The target is UPF0102 protein KBB46_00415 from the Patescibacteria group.

Target sequence: MAKHNEVGKIGEGIAKEFLMGKGFIFVSANYRKPYGEIDLIFKDISNKYVFIEVKSVSWETPTTGNPSVSHETPHPEENIHPQKIQRLKRVIQTYLVSHEIVGDWQFDVIAVFLDQKNQNAKIRHLKNIILET

Starting antibody Fv, numbered sequentially along each chain: VH: EVQLVQSGAEVKKPGSSVKVSCKASGYNFRIYEISWVRQAPGQGLEWMGEILPGLDSTYYAQKFQGRVTITADESTSTAYMELSSLRSEDTAVYYCARDQDPDTPALGYWGQGTLVTVSS VL: NFMLTQPHSVSESPGKTVTISCTRSSGSITNYDVQWYQQRPGSAPTTVIYRNSERPSGVPDRFSGSIDSSSNSASLTISGLKTEDEADYYCQSDSGSEGILVFGGGTKLTVL

Predicted complex (target, then binder):
Amino acid sequence: MAKHNEVGKIGEGIAKEFLMGKGFIFVSANYRKPYGEIDLIFKDISNKYVFIEVKSVSWETPTTGNPSVSHETPHPEENIHPQKIQRLKRVIQTYLVSHEIVGDWQFDVIAVFLDQKNQNAKIRHLKNIILET
Amino acid sequence: EVQLVQSGAEVKKPGSSVKVSCKASGYNFRIYEISWVRQAPGQGLEWMGEILPGLDSTYYAQKFQGRVTITADESTSTAYMELSSLRSEDTAVYYCARDQDPDTPALGYWGQGTLVTVSS
Amino acid sequence: NFMLTQPHSVSESPGKTVTISCTRSSGSITNYDVQWYQQRPGSAPTTVIYRNSERPSGVPDRFSGSIDSSSNSASLTISGLKTEDEADYYCQSDSGSEGILVFGGGTKLTVL
Repeated sequence: MAKHNEVGKIGEGIAKEFLMGKGFIFVSANYRKPYGEIDLIFKDISNKYVFIEVKSVSWETPTTGNPSVSHETPHPEENIHPQKIQRLKRVIQTYLVSHEIVGDWQFDVIAVFLDQKNQNAKIRHLKNIILET
Repeated sequence: EVQLVQSGAEVKKPGSSVKVSCKASGYNFRIYEISWVRQAPGQGLEWMGEILPGLDSTYYAQKFQGRVTITADESTSTAYMELSSLRSEDTAVYYCARDQDPDTPALGYWGQGTLVTVSS
Repeated sequence: NFMLTQPHSVSESPGKTVTISCTRSSGSITNYDVQWYQQRPGSAPTTVIYRNSERPSGVPDRFSGSIDSSSNSASLTISGLKTEDEADYYCQSDSGSEGILVFGGGTKLTVL
């Protein structure tokens, strides 16, 4: 229970630093409404709004010492629950209207794989995910 | 100056419906959420639901789900709350309130209130 | 589901300081913003504090808000009490992503 919450907070921090390192401009974190929330909001280098879901997992790498995200690593980004998709669509639309955003935007997933044993992290940045039910 | 002006007091019979209006001025109506809050005589405040007028997006408290309908008309900058199947315990002052800002679930501006009396 | 518990009434003399508490029954108070509303008899509520400690324009700085994680509570503090401060005070917070807005039961402040 406590480990799950801590992993989520660490993952969001790592995702934020990753995007800032790529030249994205931080706008907001944890935008929350009664019907949903957005983990991170950025603008990319072209000034387009990017709404981000962060998925974090802790896992232990085998004693080989070579962390891998290929075939042995969970793919948390693949299983966004349909109810979550509907809530994301709604809260994104709310943000767009409230901030008078009329231009392009996209939704991304950042998966953060925390190898706490080796104090390492791997990132998968899935860009421009279509929110369909 | 932000203002929320509500329709006048109403007396209703049990089983009927009431529709209260809330006319907004002094700001961009479409981008701020408006909540409806009621206060029964001698009681505290009770949140009923909200609308974002620019998206026509509503969210209702579970207690009122199925009885309350919140709408907004951008052309007149007016929000409405309709409560159906009225009972004596629905006697209350009904307030509309606008969020302090778009990013905070804080009610910053309040209408003057509308007394709805449900009597047989 | 959570509750916000306030004392039913508090009283203090003009010029003194009063603190009104608001205790959250579940979920950490540090994860949700707390608002405070003042309601004079026969009037609509007005906002005196939002986001735990921020004052809307026009609210005197003798009104202040704070939160305390150890007691899981928020506090409204009014210093230099004036007779015009006599009112009902409500705290309000939310429940996050499944949230509705929840009000405390209210506190009647008497200035004697």

All structures and effects described here are computed predictions, and none has been checked by experiment.

Substituting heavy leucine 55 to isoleucine, in CDR-H2, is predicted to destabilize the complex. The leucine lies against Gln93 and Val97 on a target helix, a surface that may suit a side chain branched nearer the backbone less well. The variant cannot be placed reliably on the target, and the starting design remains the parent.

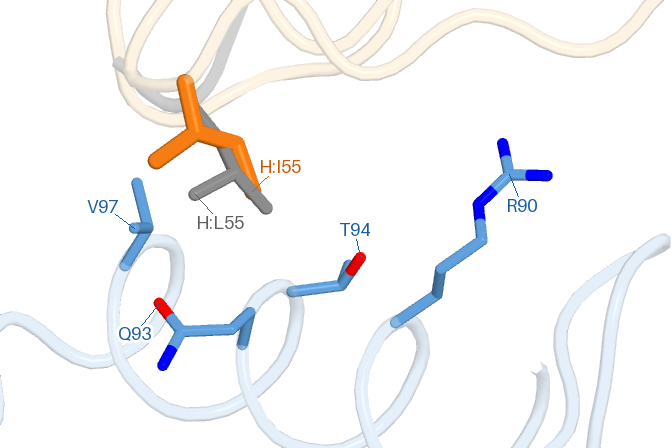
Heavy leucine 55 (old side chain, gray) to isoleucine (new side chain, orange), with target Arg90, Gln93, Thr94 and Val97 (blue). Each close-up shows one of several predicted models, with close polar atoms joined by dashes; only those that persist from model to model count as bonds in the text.

In CDR-L3, light glycine 96 to tryptophan is also predicted to be destabilizing. The glycine only grazes target Arg32, Lys33 and Pro34. An indole may crowd this space or alter the loop's conformation, though the variant's structure is too uncertain to tell. Glycine stays.

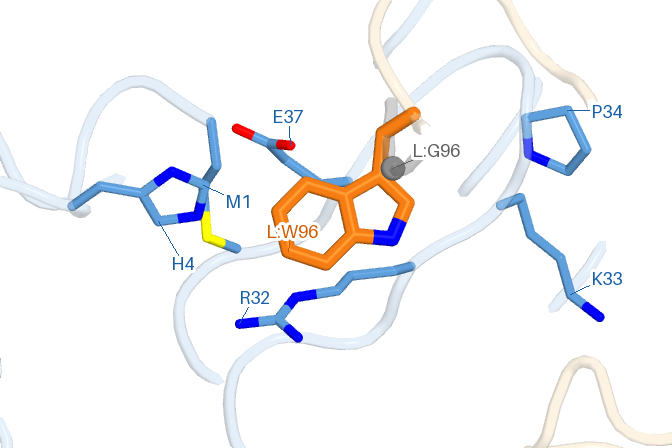
Light glycine 96 to tryptophan, near target Arg32, Lys33 and Pro34.

Heavy glutamate 33 to tryptophan, in CDR-H1, is predicted to destabilize the complex severely and is discarded. The glutamate rests against target Lys33, forms a salt bridge with it and hydrogen-bonds to target Tyr35. No dependable binding geometry emerges for tryptophan, which is plausibly too large for this polar site.

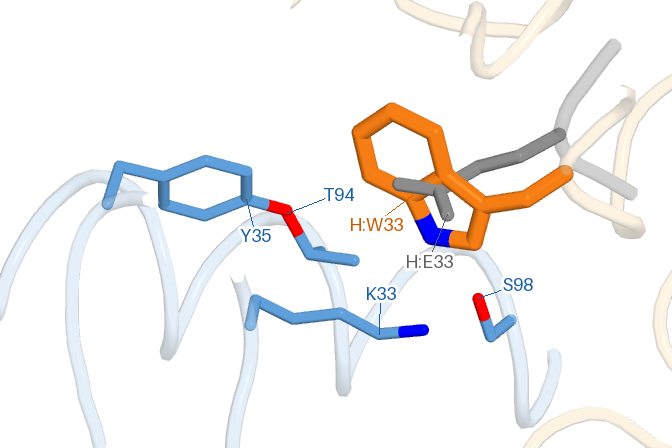
Heavy glutamate 33 to tryptophan, beside target Lys33 and Tyr35.

A large predicted destabilization also follows heavy isoleucine 31 to tyrosine in the same loop. The isoleucine packs against target Ser98 and Glu100, while its backbone hydrogen-bonds to that serine. The tyrosine's placement is unresolved, but its longer ring may prevent so close an approach. The parent is unchanged.

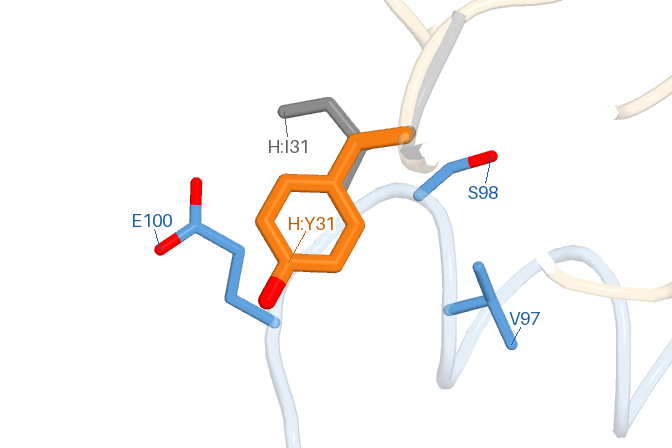
Heavy isoleucine 31 to tyrosine, with target Val97, Ser98 and Glu100.

Heavy proline 105 to asparagine, in CDR-H3, is predicted to stabilize the complex. Proline has no lasting contact with the target, whereas asparagine just reaches target Arg32 and Lys33. Such light contact suggests that releasing proline's constraint on the backbone may also contribute. This variant becomes the parent.

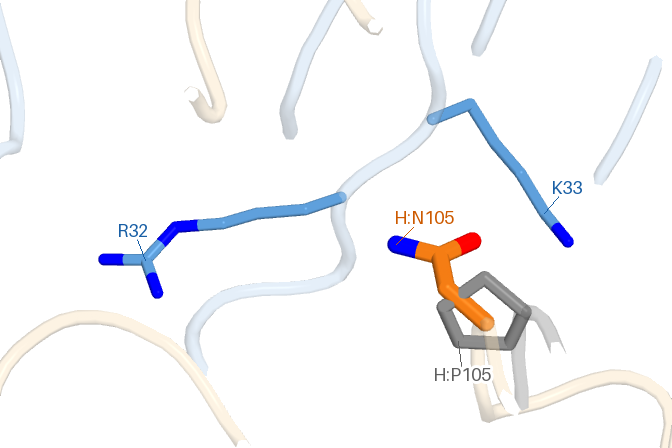
Heavy proline 105 to asparagine, near target Arg32 and Lys33.

Combining light serine 28 to asparagine (CDR-L1) with light glutamate 98 to tyrosine (CDR-L3) leaves predicted stability about the same. The asparagine brushes target Met1 and Asn5, where serine had no steady partner, and the tyrosine skims target Pro34 as glutamate did. Although heavy Trp47 now packs against that proline, both substituted sites appear peripheral, and neither change is kept.

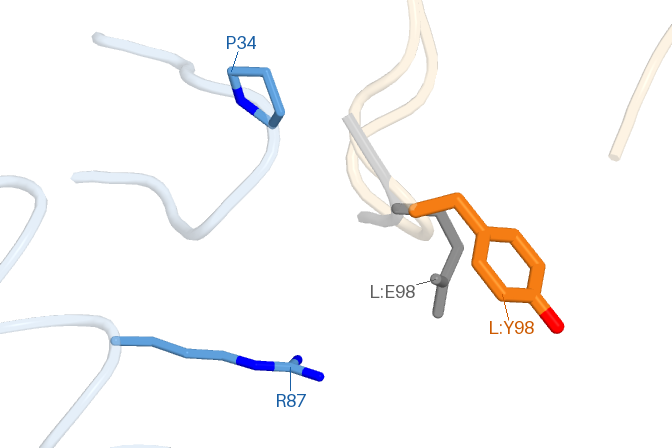
Light glutamate 98 to tyrosine, with target Pro34 and Arg87.

With heavy glutamate 33 to histidine, the complex is predicted to be stabilized, giving a new parent. Histidine keeps the packing against target Lys33 and the hydrogen bond to target Tyr35 but gives up the salt bridge. Taken with the tryptophan result, this suggests that moderate size and suitable hydrogen bonding matter more here than negative charge.

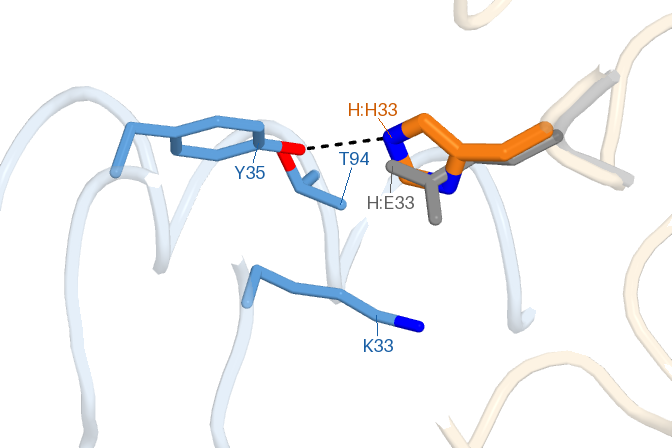
Heavy glutamate 33 to histidine, beside target Lys33, Tyr35 and Thr94.

Heavy glutamate 50 to tyrosine (CDR-H2) and light asparagine 31 to aspartate (CDR-L1) are together predicted to stabilize the complex, and both are carried forward. The tyrosine covers target Pro34 and Tyr35, whereas glutamate met only the proline, and an aromatic face should suit these rings better than a carboxylate. The aspartate loses asparagine's backbone hydrogen bond to target Arg32. Nearby, heavy Tyr59 replaces heavy Thr58 in hydrogen bonding to target Arg90, and heavy Ile31 replaces heavy Leu52 against target Val97. This variant alone cannot apportion the gain.

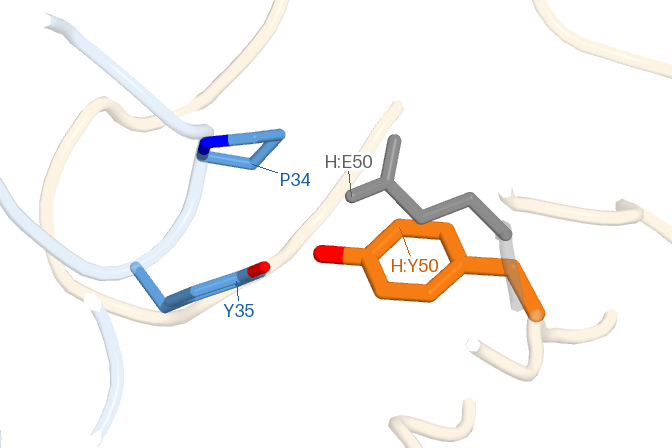
Heavy glutamate 50 to tyrosine, with target Pro34 and Tyr35.

Pairing heavy tyrosine 50 to glutamate with heavy asparagine 105 to serine is predicted to destabilize the complex. Glutamate keeps contact with target Pro34 but not Tyr35, and serine loses the packing that asparagine makes against that proline in the parent. Either loss could be responsible, and the parent stands.

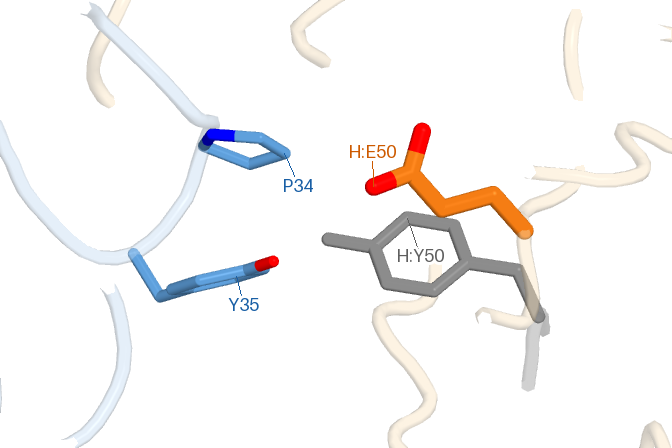
Heavy tyrosine 50 to glutamate, with target Pro34 and Tyr35.

Destabilization is likewise predicted for heavy threonine 58 to serine in CDR-H2. Serine gains a backbone hydrogen bond to target Arg90, which threonine only grazes in the parent, but heavy Tyr59 loses its bond to that arginine and neighboring packing shifts. These exchanges do not clearly explain the result. Threonine is retained.

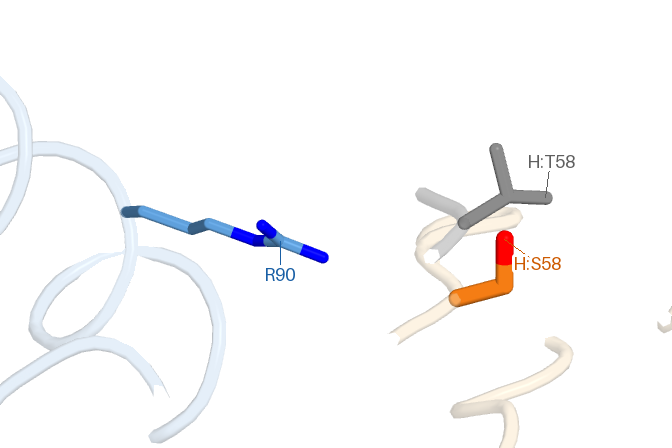
Heavy threonine 58 to serine, beside target Arg90.

Light aspartate 94 to leucine, in CDR-L3, is predicted to stabilize the complex and joins the parent. Both side chains lie against target Pro34, so the likely benefit is replacing a charge, which is costly to strip of water, with hydrocarbon beside a nonpolar ring. Heavy Leu52 also regains target Val97, and heavy Thr58 again takes over from heavy Tyr59 in bonding to target Arg90.

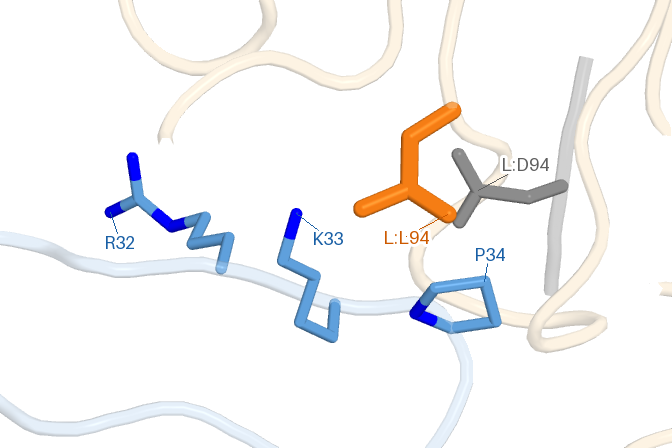
Light aspartate 94 to leucine, near target Arg32, Lys33 and Pro34.

Heavy asparagine 105 to tyrosine is predicted to destabilize the complex strongly and is set aside. In this parent the asparagine hydrogen-bonds to the backbone of target Arg32, a residue that tyrosine merely brushes. Light Leu94 and Leu101 also lose their packing against target Pro34, suggesting that the bulky ring disturbs the seating of the target loop.

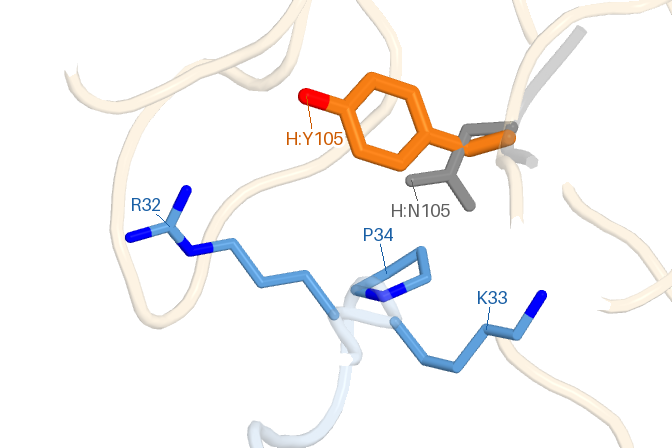
Heavy asparagine 105 to tyrosine, with target Arg32, Lys33 and Pro34.

Predicted stability scarcely changes with light glycine 99 to lysine in CDR-L3. Glycine makes glancing contact with target Pro34, while lysine brings its positive charge close to target Arg87. The repulsion is apparently tolerated, perhaps because lysine is flexible, but the substitution is not adopted.

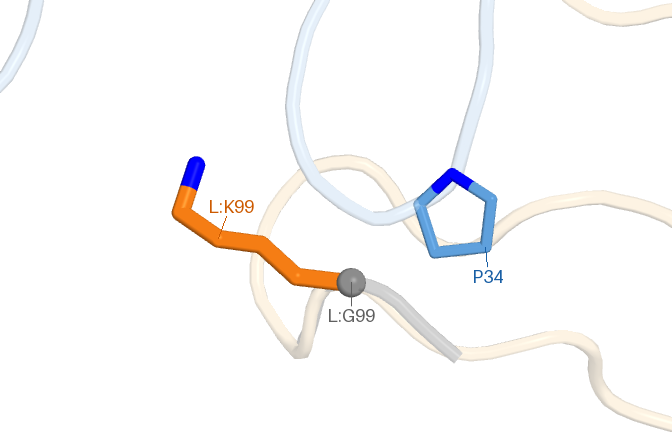
Light glycine 99 to lysine, near target Pro34.

A variant with heavy histidine 33 to glutamate and heavy threonine 104 to serine (CDR-H3) is predicted to destabilize the complex. Glutamate restores the salt bridge to target Lys33 but lacks histidine's hydrogen bond to target Tyr35, and serine loses threonine's backbone hydrogen bond to that lysine. The effects cannot be separated, though the salt bridge evidently does not compensate. Neither substitution is kept.

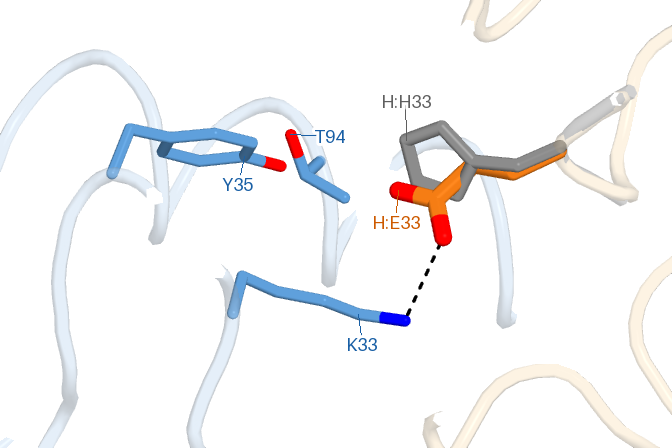
Heavy histidine 33 to glutamate, beside target Lys33, Tyr35 and Thr94.

Returning light aspartate 31 to asparagine is predicted to be roughly neutral, so aspartate stays. In the current parent it forms a salt bridge with target Lys9. Asparagine instead hydrogen-bonds to target Asn5 and Lys9, and both make a backbone hydrogen bond to target Arg32. Their equivalence suggests that heavy Tyr50 supplied most of the earlier paired gain.

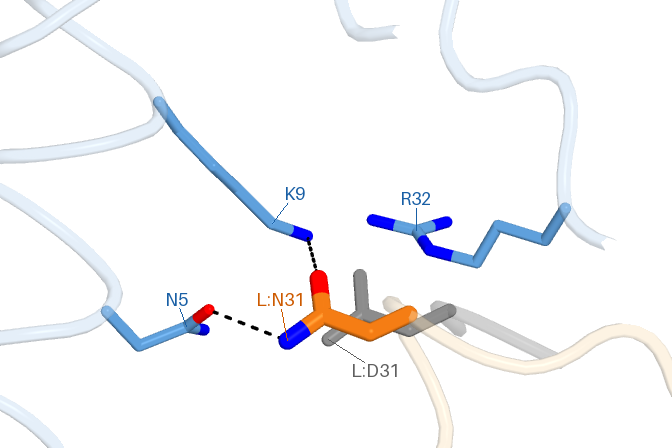
Light aspartate 31 to asparagine, with target Asn5, Lys9 and Arg32.

Light leucine 101 to phenylalanine, in CDR-L3, has little predicted effect on stability. Either side chain rests against target Pro34, so the aromatic ring seems to add nothing to the nonpolar contact already present. The parent keeps leucine.

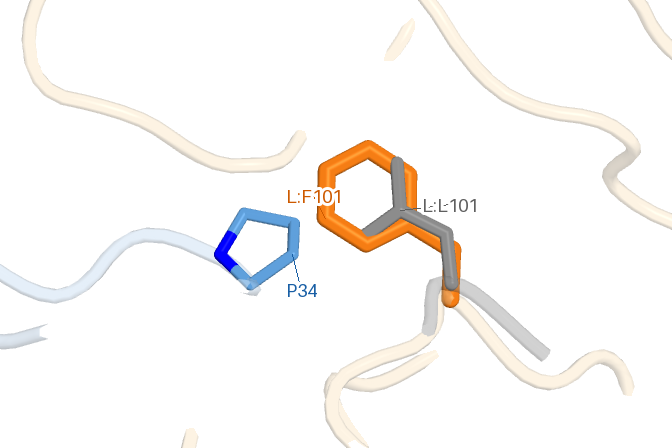
Light leucine 101 to phenylalanine, beside target Pro34.

In CDR-H3, heavy aspartate 103 to tyrosine is predicted to destabilize the complex and is not retained. A hydrogen bond to target His99 gives way to packing, and heavy Pro102 loses its backbone hydrogen bond to target Lys33. These polar links appear to be worth more than the added packing, including that of light Leu94 against target Arg32.

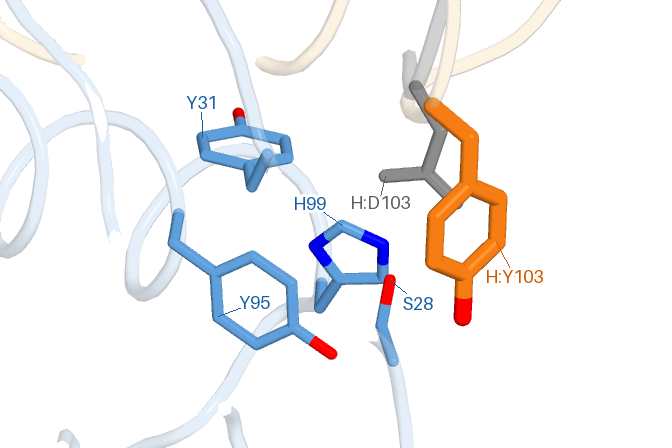
Heavy aspartate 103 to tyrosine, with target Tyr31, Tyr95 and His99.

The best design of the series differs from the start in carrying heavy His33, Tyr50 and Asn105 and light Asp31 and Leu94. Its interface is modelled with confidence, and its complex is predicted to be far more stable than the starting one.

Final sequence: VH: EVQLVQSGAEVKKPGSSVKVSCKASGYNFRIYHISWVRQAPGQGLEWMGYILPGLDSTYYAQKFQGRVTITADESTSTAYMELSSLRSEDTAVYYCARDQDPDTNALGYWGQGTLVTVSS VL: NFMLTQPHSVSESPGKTVTISCTRSSGSITDYDVQWYQQRPGSAPTTVIYRNSERPSGVPDRFSGSIDSSSNSASLTISGLKTEDEADYYCQSLSGSEGILVFGGGTKLTVL

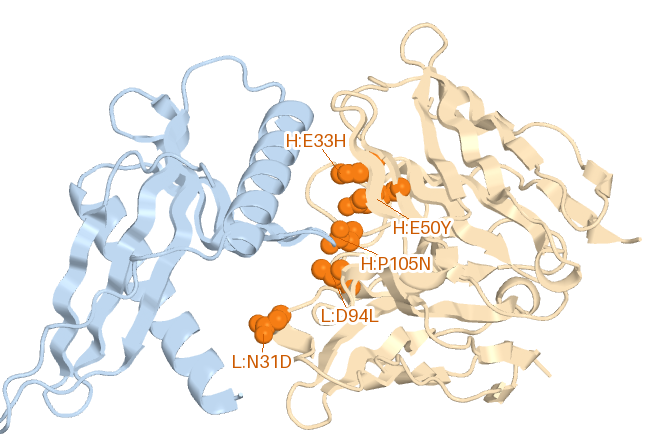
The whole final complex, with the target in pale blue, the binder in pale orange and side chains that differ from the start as orange spheres.

The predictions favor a binder that surrounds the target's Pro34 and Tyr35 loop with aromatic and aliphatic side chains: tyrosines at heavy 50 and 59, leucine at light 94, and leucine or phenylalanine at light 101. Alongside these, they favor modestly sized polar residues, with heavy His33 bonding to target Tyr35, heavy Asn105 to the backbone of target Arg32, and heavy Asp103 to target His99. The target helix from Arg90 to Ser98 is met by aliphatic heavy Ile31, Leu52 and Leu55, with hydrogen bonds from heavy Ser57 and Thr58. Salt bridges to target Lys9 and Lys33 appear dispensable. The predictions disfavor large aromatics at heavy 31, 33, 103 and 105 and at light 96, carboxylates pressed against target Pro34, and even the conservative changes to isoleucine at heavy 55 and serine at heavy 58.